# Side-chain substitutions in a minibinder for a CopY family regulator

The target is a CopY family transcriptional regulator from Thermoproteaceae.

Target sequence: MVSTEKRRLLTIGPLEADIIGILGRLKEATANEIWNELNKAGRKTAYTTILTVLSRLYTRGLVAKRQKAMNNAKQYVYKLTITDEMKYDLIRQHIYIIGRMFGSEGLNIMAKLLLDYGPTYNYDDLGDEYM

Starting minibinder: MDEYDKLFKELKKKVDKEDYKIIFAKGGNLDLEEHLENLRKHLKKLEKRGNKKAAKLLKALIKKIIEENEQLAKEQEQNQ

The two are predicted to dock like this:
Amino acid sequence: MVSTEKRRLLTIGPLEADIIGILGRLKEATANEIWNELNKAGRKTAYTTILTVLSRLYTRGLVAKRQKAMNNAKQYVYKLTITDEMKYDLIRQHIYIIGRMFGSEGLNIMAKLLLDYGPTYNYDDLGDEYM
Amino acid sequence: MDEYDKLFKELKKKVDKEDYKIIFAKGGNLDLEEHLENLRKHLKKLEKRGNKKAAKLLKALIKKIIEENEQLAKEQEQNQ
């Protein structure tokens, strides 16, 4: 059972989710590389907003950053530090919200959808479906 | 158009190519704190050169970045 502060730490907004997904794919990335990936996906976000979000993710312990010297230039590289426990807690939060909205019927629908589509999830396909 | 996009567009018009590279390219490889430090250093350069219009725009950009960070921190603290 998580406290109110842990619930706050488990809340992930849409831009944060996109950045976490990009870091999962790239393993490590600078803010500029993340910005380029978002632009390629059609998400127009100011570069400085990405720095701010990364700073908040760092403060929450969801990403790590390290300084790298590269051709006489400072470079900060980010990577995910999300543990399996954190993943389970985030998933529990979503299950909880669905149960509050739709009761056991909603949870049964979720289970059916996961059996049908979960193993074949493709992030690129969901981008179009959400639009 | 996002308020940042407007500020970056106007600032790009008011600074030369080397200043533009500093503001945009180095920000891409820094963290938030070092990006802000670089912007503040550049603000002092613009003020010393007498480029008051670019300095005003850069001040607005720095203020916006700080305000956005504070807003995001508040939103995360108020999720209950």
């Amino acid at each position: 059972m998580v406290s109110t502060e842990k619930r706050r730490l488990l809340t992930i907004g849409p831009l944060e989710a996109d950045i976490i997904g990009i870091l999962g794919r790239l393993k490590e990335a600078t803010a500029n590389e993340i910005w380029n990936e978002l632009n390629k996906a059609g998400r127009k976000t100011a570069y400085t907003t990405i720095l701010t979000v990364l700073s908040r993710l760092y403060t929450r312990g969801l990403v790590a950053k390290r300084q790298k010297a590269m051709n006489n230039a400072k470079q900060y590289v980010y990577k995910l530090t999300i543990t399996d426990e954190m993943k389970y807690d985030l998933i529990r939060q979503h299950i909880y919200i669905i149960g509050r909205m739709f009761g056991s019927e909603g949870l049964n629908i979720m289970a059916k959808l996961l059996l049908d589509y979960g193993p074949t999830y493709n992030y690129d396909d969901l981008g179009d479906e959400y639009m | 158009m996002d308020e940042y996009d407007k500020l970056f567009k106007e600032l790009k018009k008011k600074v030369d190519k080397e200043d533009y590279k500093i503001i945009f390219a180095k920000g891409g490889n820094l963290d938030l704190e070092e990006h802000l430090e670089n912007l503040r250093k550049h603000l002092k350069k613009l003020e010393k050169r007498g480029n008051k219009k670019a300095a005003k725009l850069l001040k607005a950009l720095i203020k916006k970045i700080i305000e956005e960070n504070e807003q995001l921190a508040k939103e995360q603290e108020q999720n209950q």

All structures and binding effects here are computed predictions, not measurements.

## N69D

Asn69, in the binder's fourth helix, rests against the target's Thr52. With N69D, the binder is predicted to bind more readily. Aspartate keeps that contact and adds a salt bridge to the target's Arg56, the likely source of the gain. This variant becomes the template, the best design so far, on which further substitutions are made.

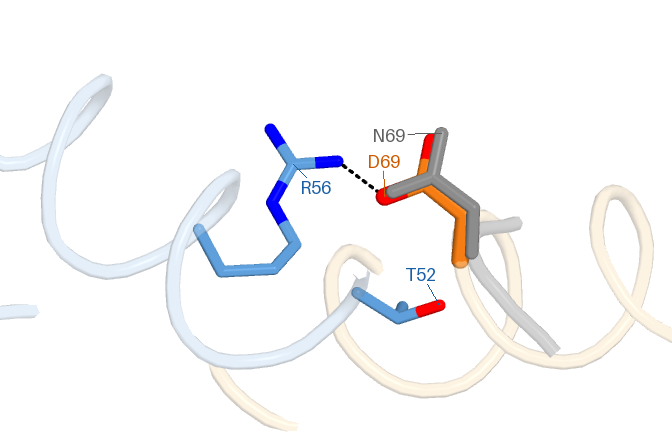
N69D beside Thr52 and Arg56, with the old side chain gray, the new one orange and target residues blue. Only one of the repeated predictions is pictured each time, with dashes for its possible hydrogen bonds; the text follows the consensus of the predictions, so the two can differ.

## K26L

The binder's Lys26 lies in a loop and has no lasting target contact. Following K26L, predicted binding is severely impaired, and the template stays. The variant has no reliable placement on the target, and the contacts do not explain why.

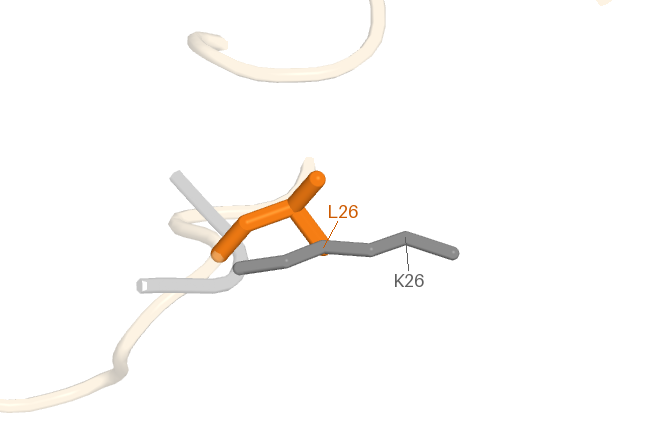
K26L laid onto the template's pose, with no target residue close enough to draw.

## L72Y

Leu72, in the binder's fourth helix, lies against the target's Thr52, Val53 and Arg56. Relative to the template, L72Y is expected to bind about the same. Tyrosine touches the same residues, suggesting room for a ring but little reward for it. Leucine stays.

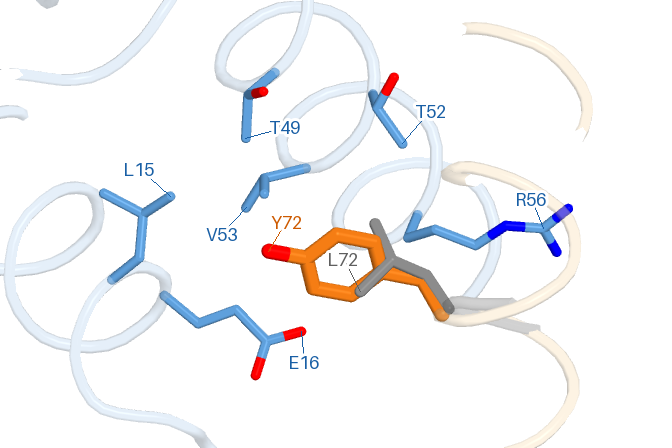
L72Y among target residues including Thr52, Val53 and Arg56.

## A25G

Ala25, in a binder loop, makes no steady contact with the target. The A25G complex is predicted to hold together more tightly than the template's. Glycine only grazes the target's Asn32 and Tyr47. Elsewhere, binder Leu32 gains packing against target Thr52, while binder Tyr4 and Asp69 lose theirs against Thr48 and Thr52, respectively. Having no side chain, glycine may let the loop settle more comfortably. A25G joins the template.

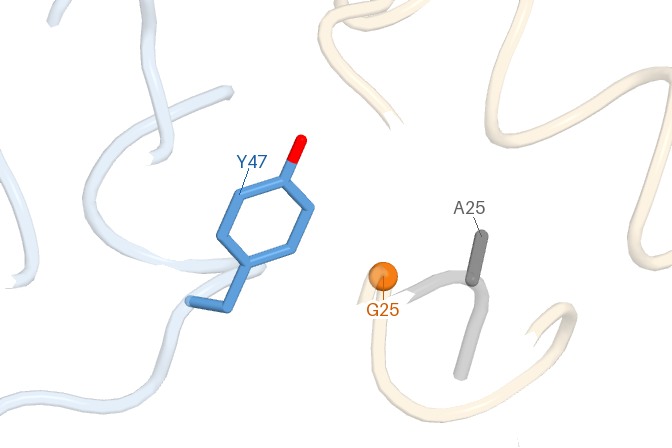
A25G near the target's Tyr47.

## L32K

Leu32, in the binder's third helix, touches the target's Leu51, Thr52 and Ser55. With L32K in place, binding is predicted to be badly compromised. No dependable bound structure emerges, plausibly because a charged group is costly to bury against the target's nonpolar Leu51. The template keeps leucine.

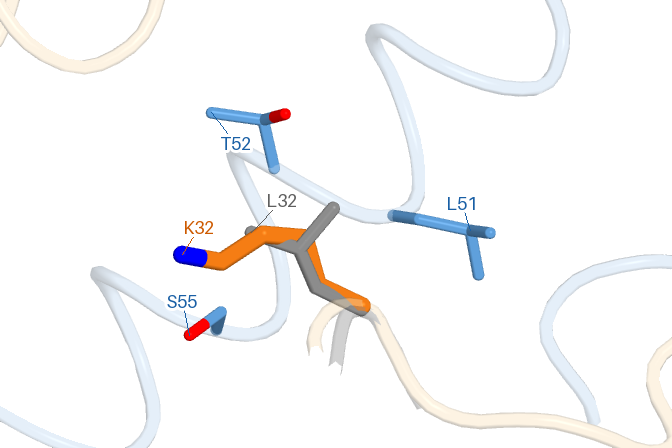
L32K beside the target's Leu51, Thr52 and Ser55.

## I65F

Ile65, in the binder's fourth helix, sits against the target's Thr48. Carrying I65F, the binder is predicted to bind far less readily, so isoleucine stays. The variant's placement is uncertain, but a rigid ring may fit poorly where the branched side chain sat.

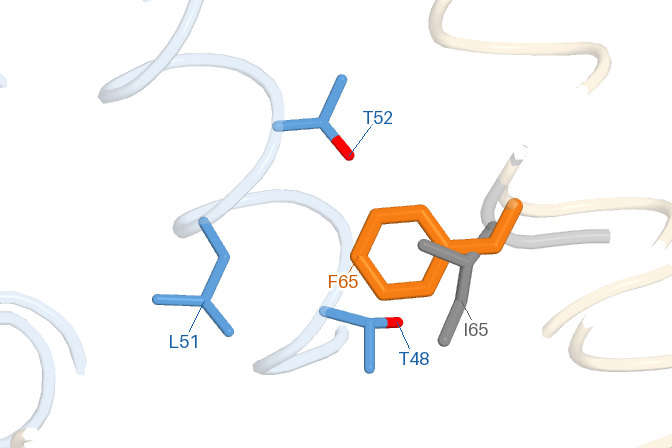
I65F beside the target's Thr48, Leu51 and Thr52.

## F24D

Phe24, in the binder's second helix, only brushes the target's Trp35 and Tyr47. Following F24D, the modelled complex shows improved binding, and the substitution is carried forward.

Aspartate itself hardly reaches Tyr47, but the nearby loop changes. Binder Lys26 now lies against target Trp35 and Tyr47, and binder Asn29 hydrogen bonds to the backbone of target Asn32. These gains may outweigh the loss of binder Gly28's backbone hydrogen bond to Tyr47 and of binder Ala73's packing against target Arg56.

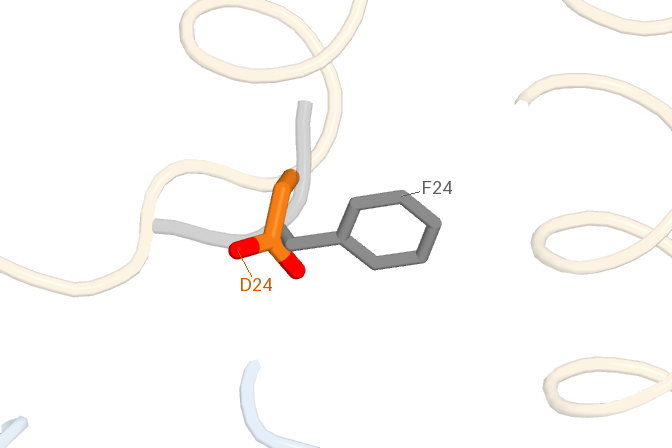
F24D, with no target residue close enough to draw.

## D69T

In the current template, Asp69 touches the target's Thr52 and holds its Arg56 through a salt bridge and a backbone hydrogen bond. By comparison, D69T is predicted to bind less well and is set aside. Threonine only skims both residues, while binder Glu68 picks up Thr52 and binder Leu72 loses target Val53. With both asparagine and threonine trailing aspartate, the negative charge seems to matter.

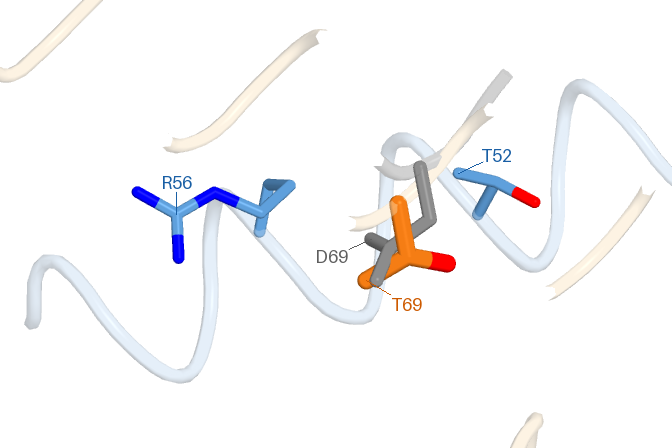
D69T beside the target's Thr52 and Arg56.

## N29E

The binder's loop residue Asn29 hydrogen bonds to the target's Thr30, Gln75 and Asn32 backbone, and pairs backbone to backbone with its Tyr76. The N29E complex is predicted to be far weaker, with no clear binding arrangement. Glutamate is longer and its side chain cannot donate hydrogen bonds, which probably disrupts this network. Asparagine stays.

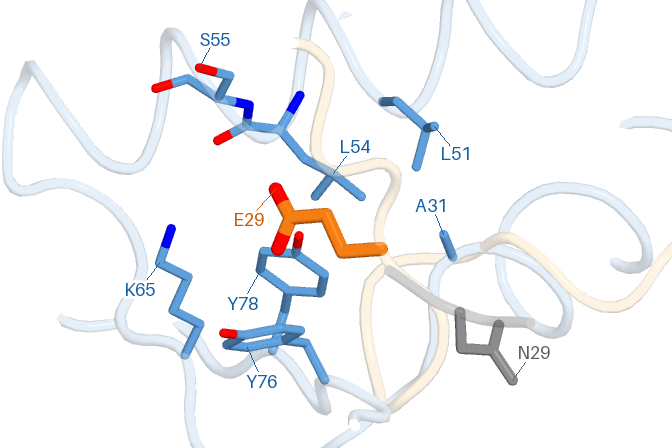
N29E laid onto the template's pose, near target residues including Lys65, Tyr76 and Tyr78.

## A73W

Ala73, in the binder's fourth helix, just reaches the target's Arg56. With A73W, binding is expected to suffer, so alanine remains. Tryptophan does press against Arg56, but binder Glu34 and Leu72 lose packing against target Lys74 and Val53, respectively. The added bulk may nudge the binder out of its better fit.

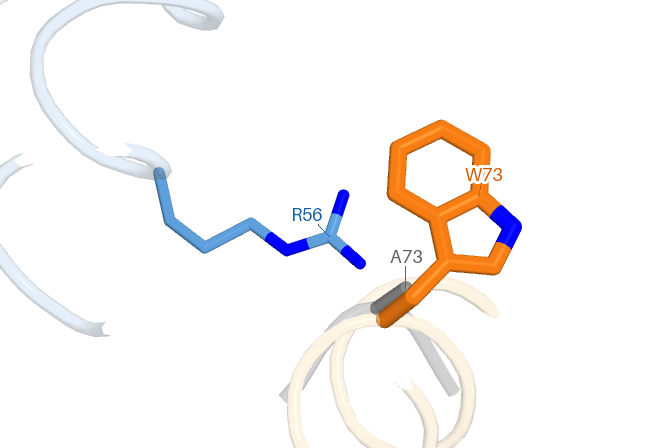
A73W beside the target's Arg56.

## E34I

Glu34, in the binder's third helix, lies against the target's Lys74 and Tyr76, forming a salt bridge with the first and a hydrogen bond with the second. Given E34I, the binder is expected to bind far less readily, and it finds no convincing position. Isoleucine can make neither polar interaction, which likely explains the drop. The template is unchanged.

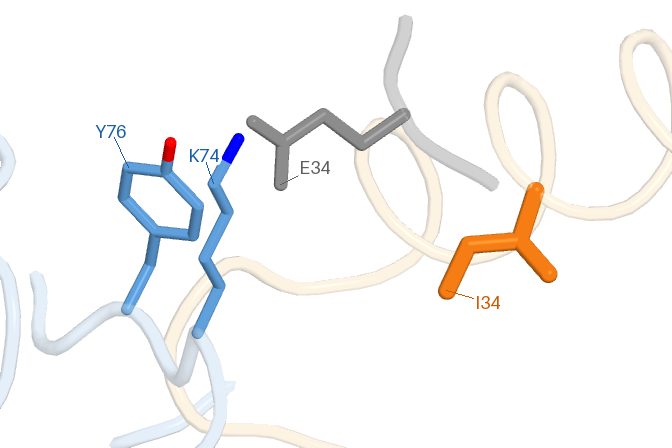
E34I laid onto the template's pose, beside the target's Lys74 and Tyr76.

## I65V

This substitution trims a carbon from the binder's Ile65, which rests on target Thr48. Following I65V, computed binding falls sharply, leaving no trustworthy complex. Since both smaller valine and larger phenylalanine fare badly, the site appears to need a close match in shape. Isoleucine is retained.

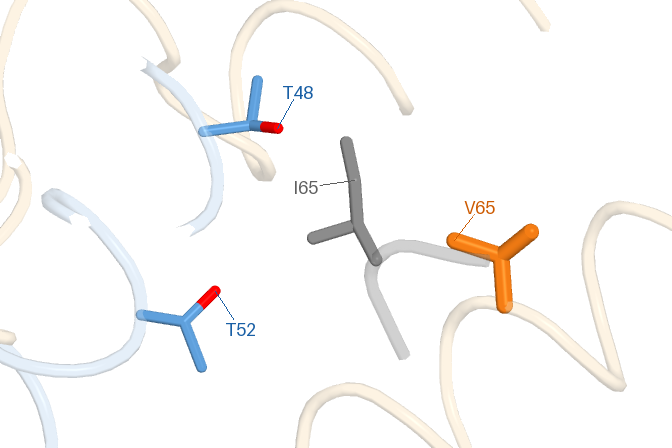
I65V laid onto the template's pose, beside the target's Thr48 and Thr52.

## K26R

The binder's Lys26 now leans on the target's Trp35 and Tyr47. Relative to the template, K26R is predicted to bind about equally well, and lysine stays. Arginine keeps both contacts. Long, positively charged side chains often suit aromatic rings, which could also account for leucine's poor showing, although that came before these contacts appeared.

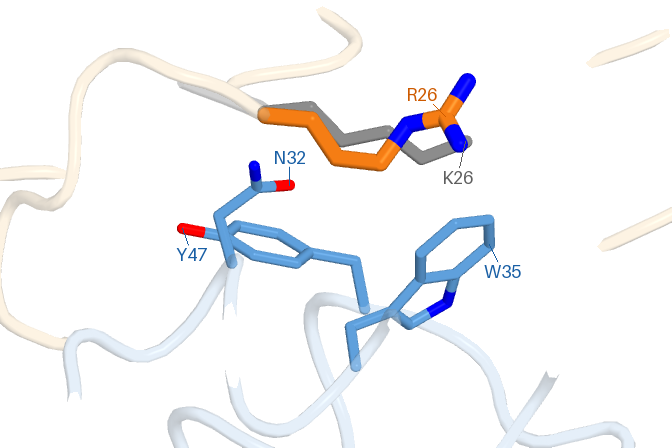
K26R beside the target's Asn32, Trp35 and Tyr47.

## Y4F

Tyr4, in the binder's first helix, currently touches the target's Ala46 and Thr48 and hydrogen bonds to the latter. The Y4F complex is predicted to be much weaker than the template's, with no well-defined arrangement. Phenylalanine lacks only the hydroxyl, suggesting that this group matters, even though its hydrogen bond is not present in every template. Tyrosine stays.

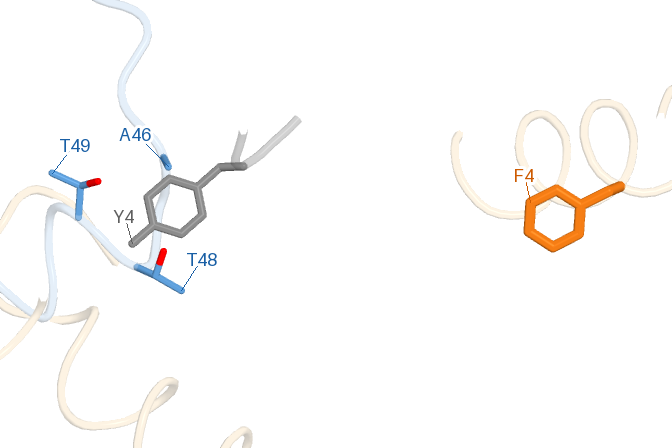
Y4F laid onto the template's pose, beside the target's Ala46, Thr48 and Thr49.

## G25I

The binder's Gly25 makes only glancing contact with the target's Tyr47. With G25I, binding is expected to be greatly weakened, so glycine is kept. The variant cannot be placed reliably. The order of glycine, then alanine, then isoleucine suggests that this loop has little room or needs glycine's backbone freedom.

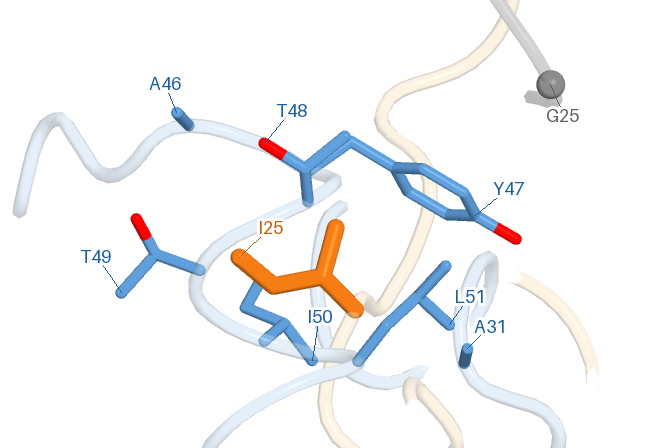
G25I laid onto the template's pose, near target residues including Ala46, Tyr47 and Thr48.

## D31L

Asp31, in the binder's loop, forms a salt bridge with the target's Lys65 and touches its Tyr76. Bearing D31L, the binder is predicted to bind much less readily and has no settled position. Leucine is similarly branched but uncharged, so the missing salt bridge is a likely cause. Aspartate remains.

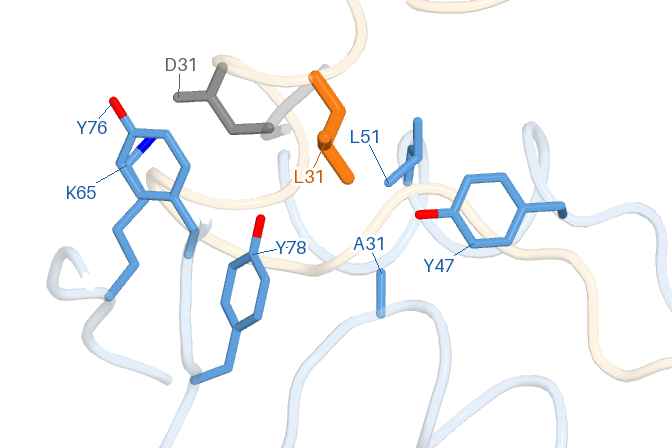
D31L laid onto the template's pose, near target residues including Lys65, Tyr76 and Tyr78.

## E34D

This substitution shortens the binder's Glu34, the partner of target Lys74 and Tyr76. Following E34D, the complex shows improved predicted binding. Aspartate keeps the salt bridge and hydrogen bond while giving up the packing. A shorter side chain may lose less freedom in making the same polar interactions. E34D enters the template.

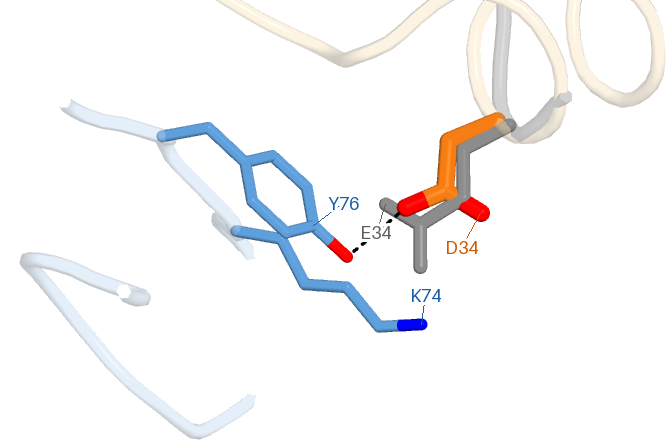
E34D beside the target's Lys74 and Tyr76.

## D34W

The binder's Asp34 holds target Lys74 and Tyr76 through those polar interactions. Relative to the template, D34W has weaker predicted binding and is not kept. Tryptophan lies against both residues but loses the salt bridge and hydrogen bond. As with isoleucine, nonpolar surface seems a poor replacement for an acid here.

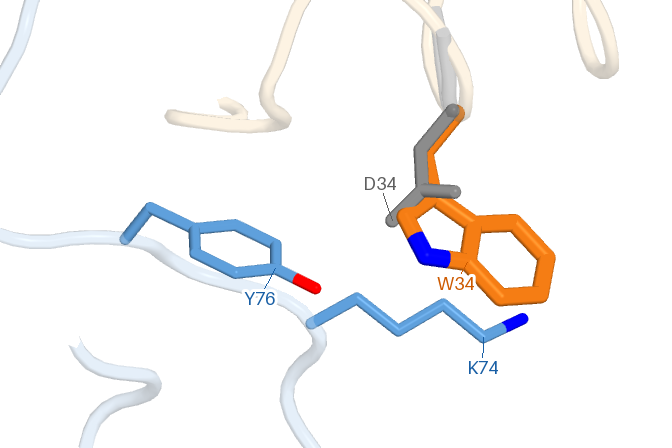
D34W beside the target's Lys74 and Tyr76.

## The design with F24D, A25G, E34D and N69D

The best design of the series combines these substitutions. It is predicted to bind far better than the start, with a confidently modelled interface.

Final sequence: MDEYDKLFKELKKKVDKEDYKIIDGKGGNLDLEDHLENLRKHLKKLEKRGNKKAAKLLKALIKKIIEEDEQLAKEQEQNQ

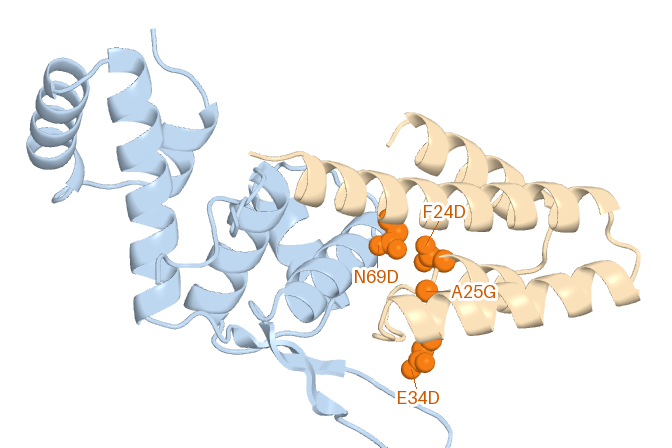
The final complex, with the target pale blue, the binder pale orange and side chains that differ from the start as orange spheres.

## What this target wants from a binder

The predictions favor short acidic side chains facing the target's positive charges: binder Asp31, Asp34 and Asp69 opposite Lys65, Lys74 and Arg56, respectively. In the binder's loop, they favor glycine at 25, lysine or arginine at 26, and asparagine at 29 for its hydrogen bonds. Aspartate at 24 appears to help this loop indirectly.

Against the target's helical surface, the preferred binder residues are nonpolar Leu32, closely fitting Ile65 and Tyr4 with its hydroxyl. Position 72 accepts leucine or tyrosine.

The predictions argue against neutralizing the binder's salt-bridging acids, adding bulk at 25 or 73, resizing Ile65, and placing leucine at 26, glutamate at 29 or lysine at 32.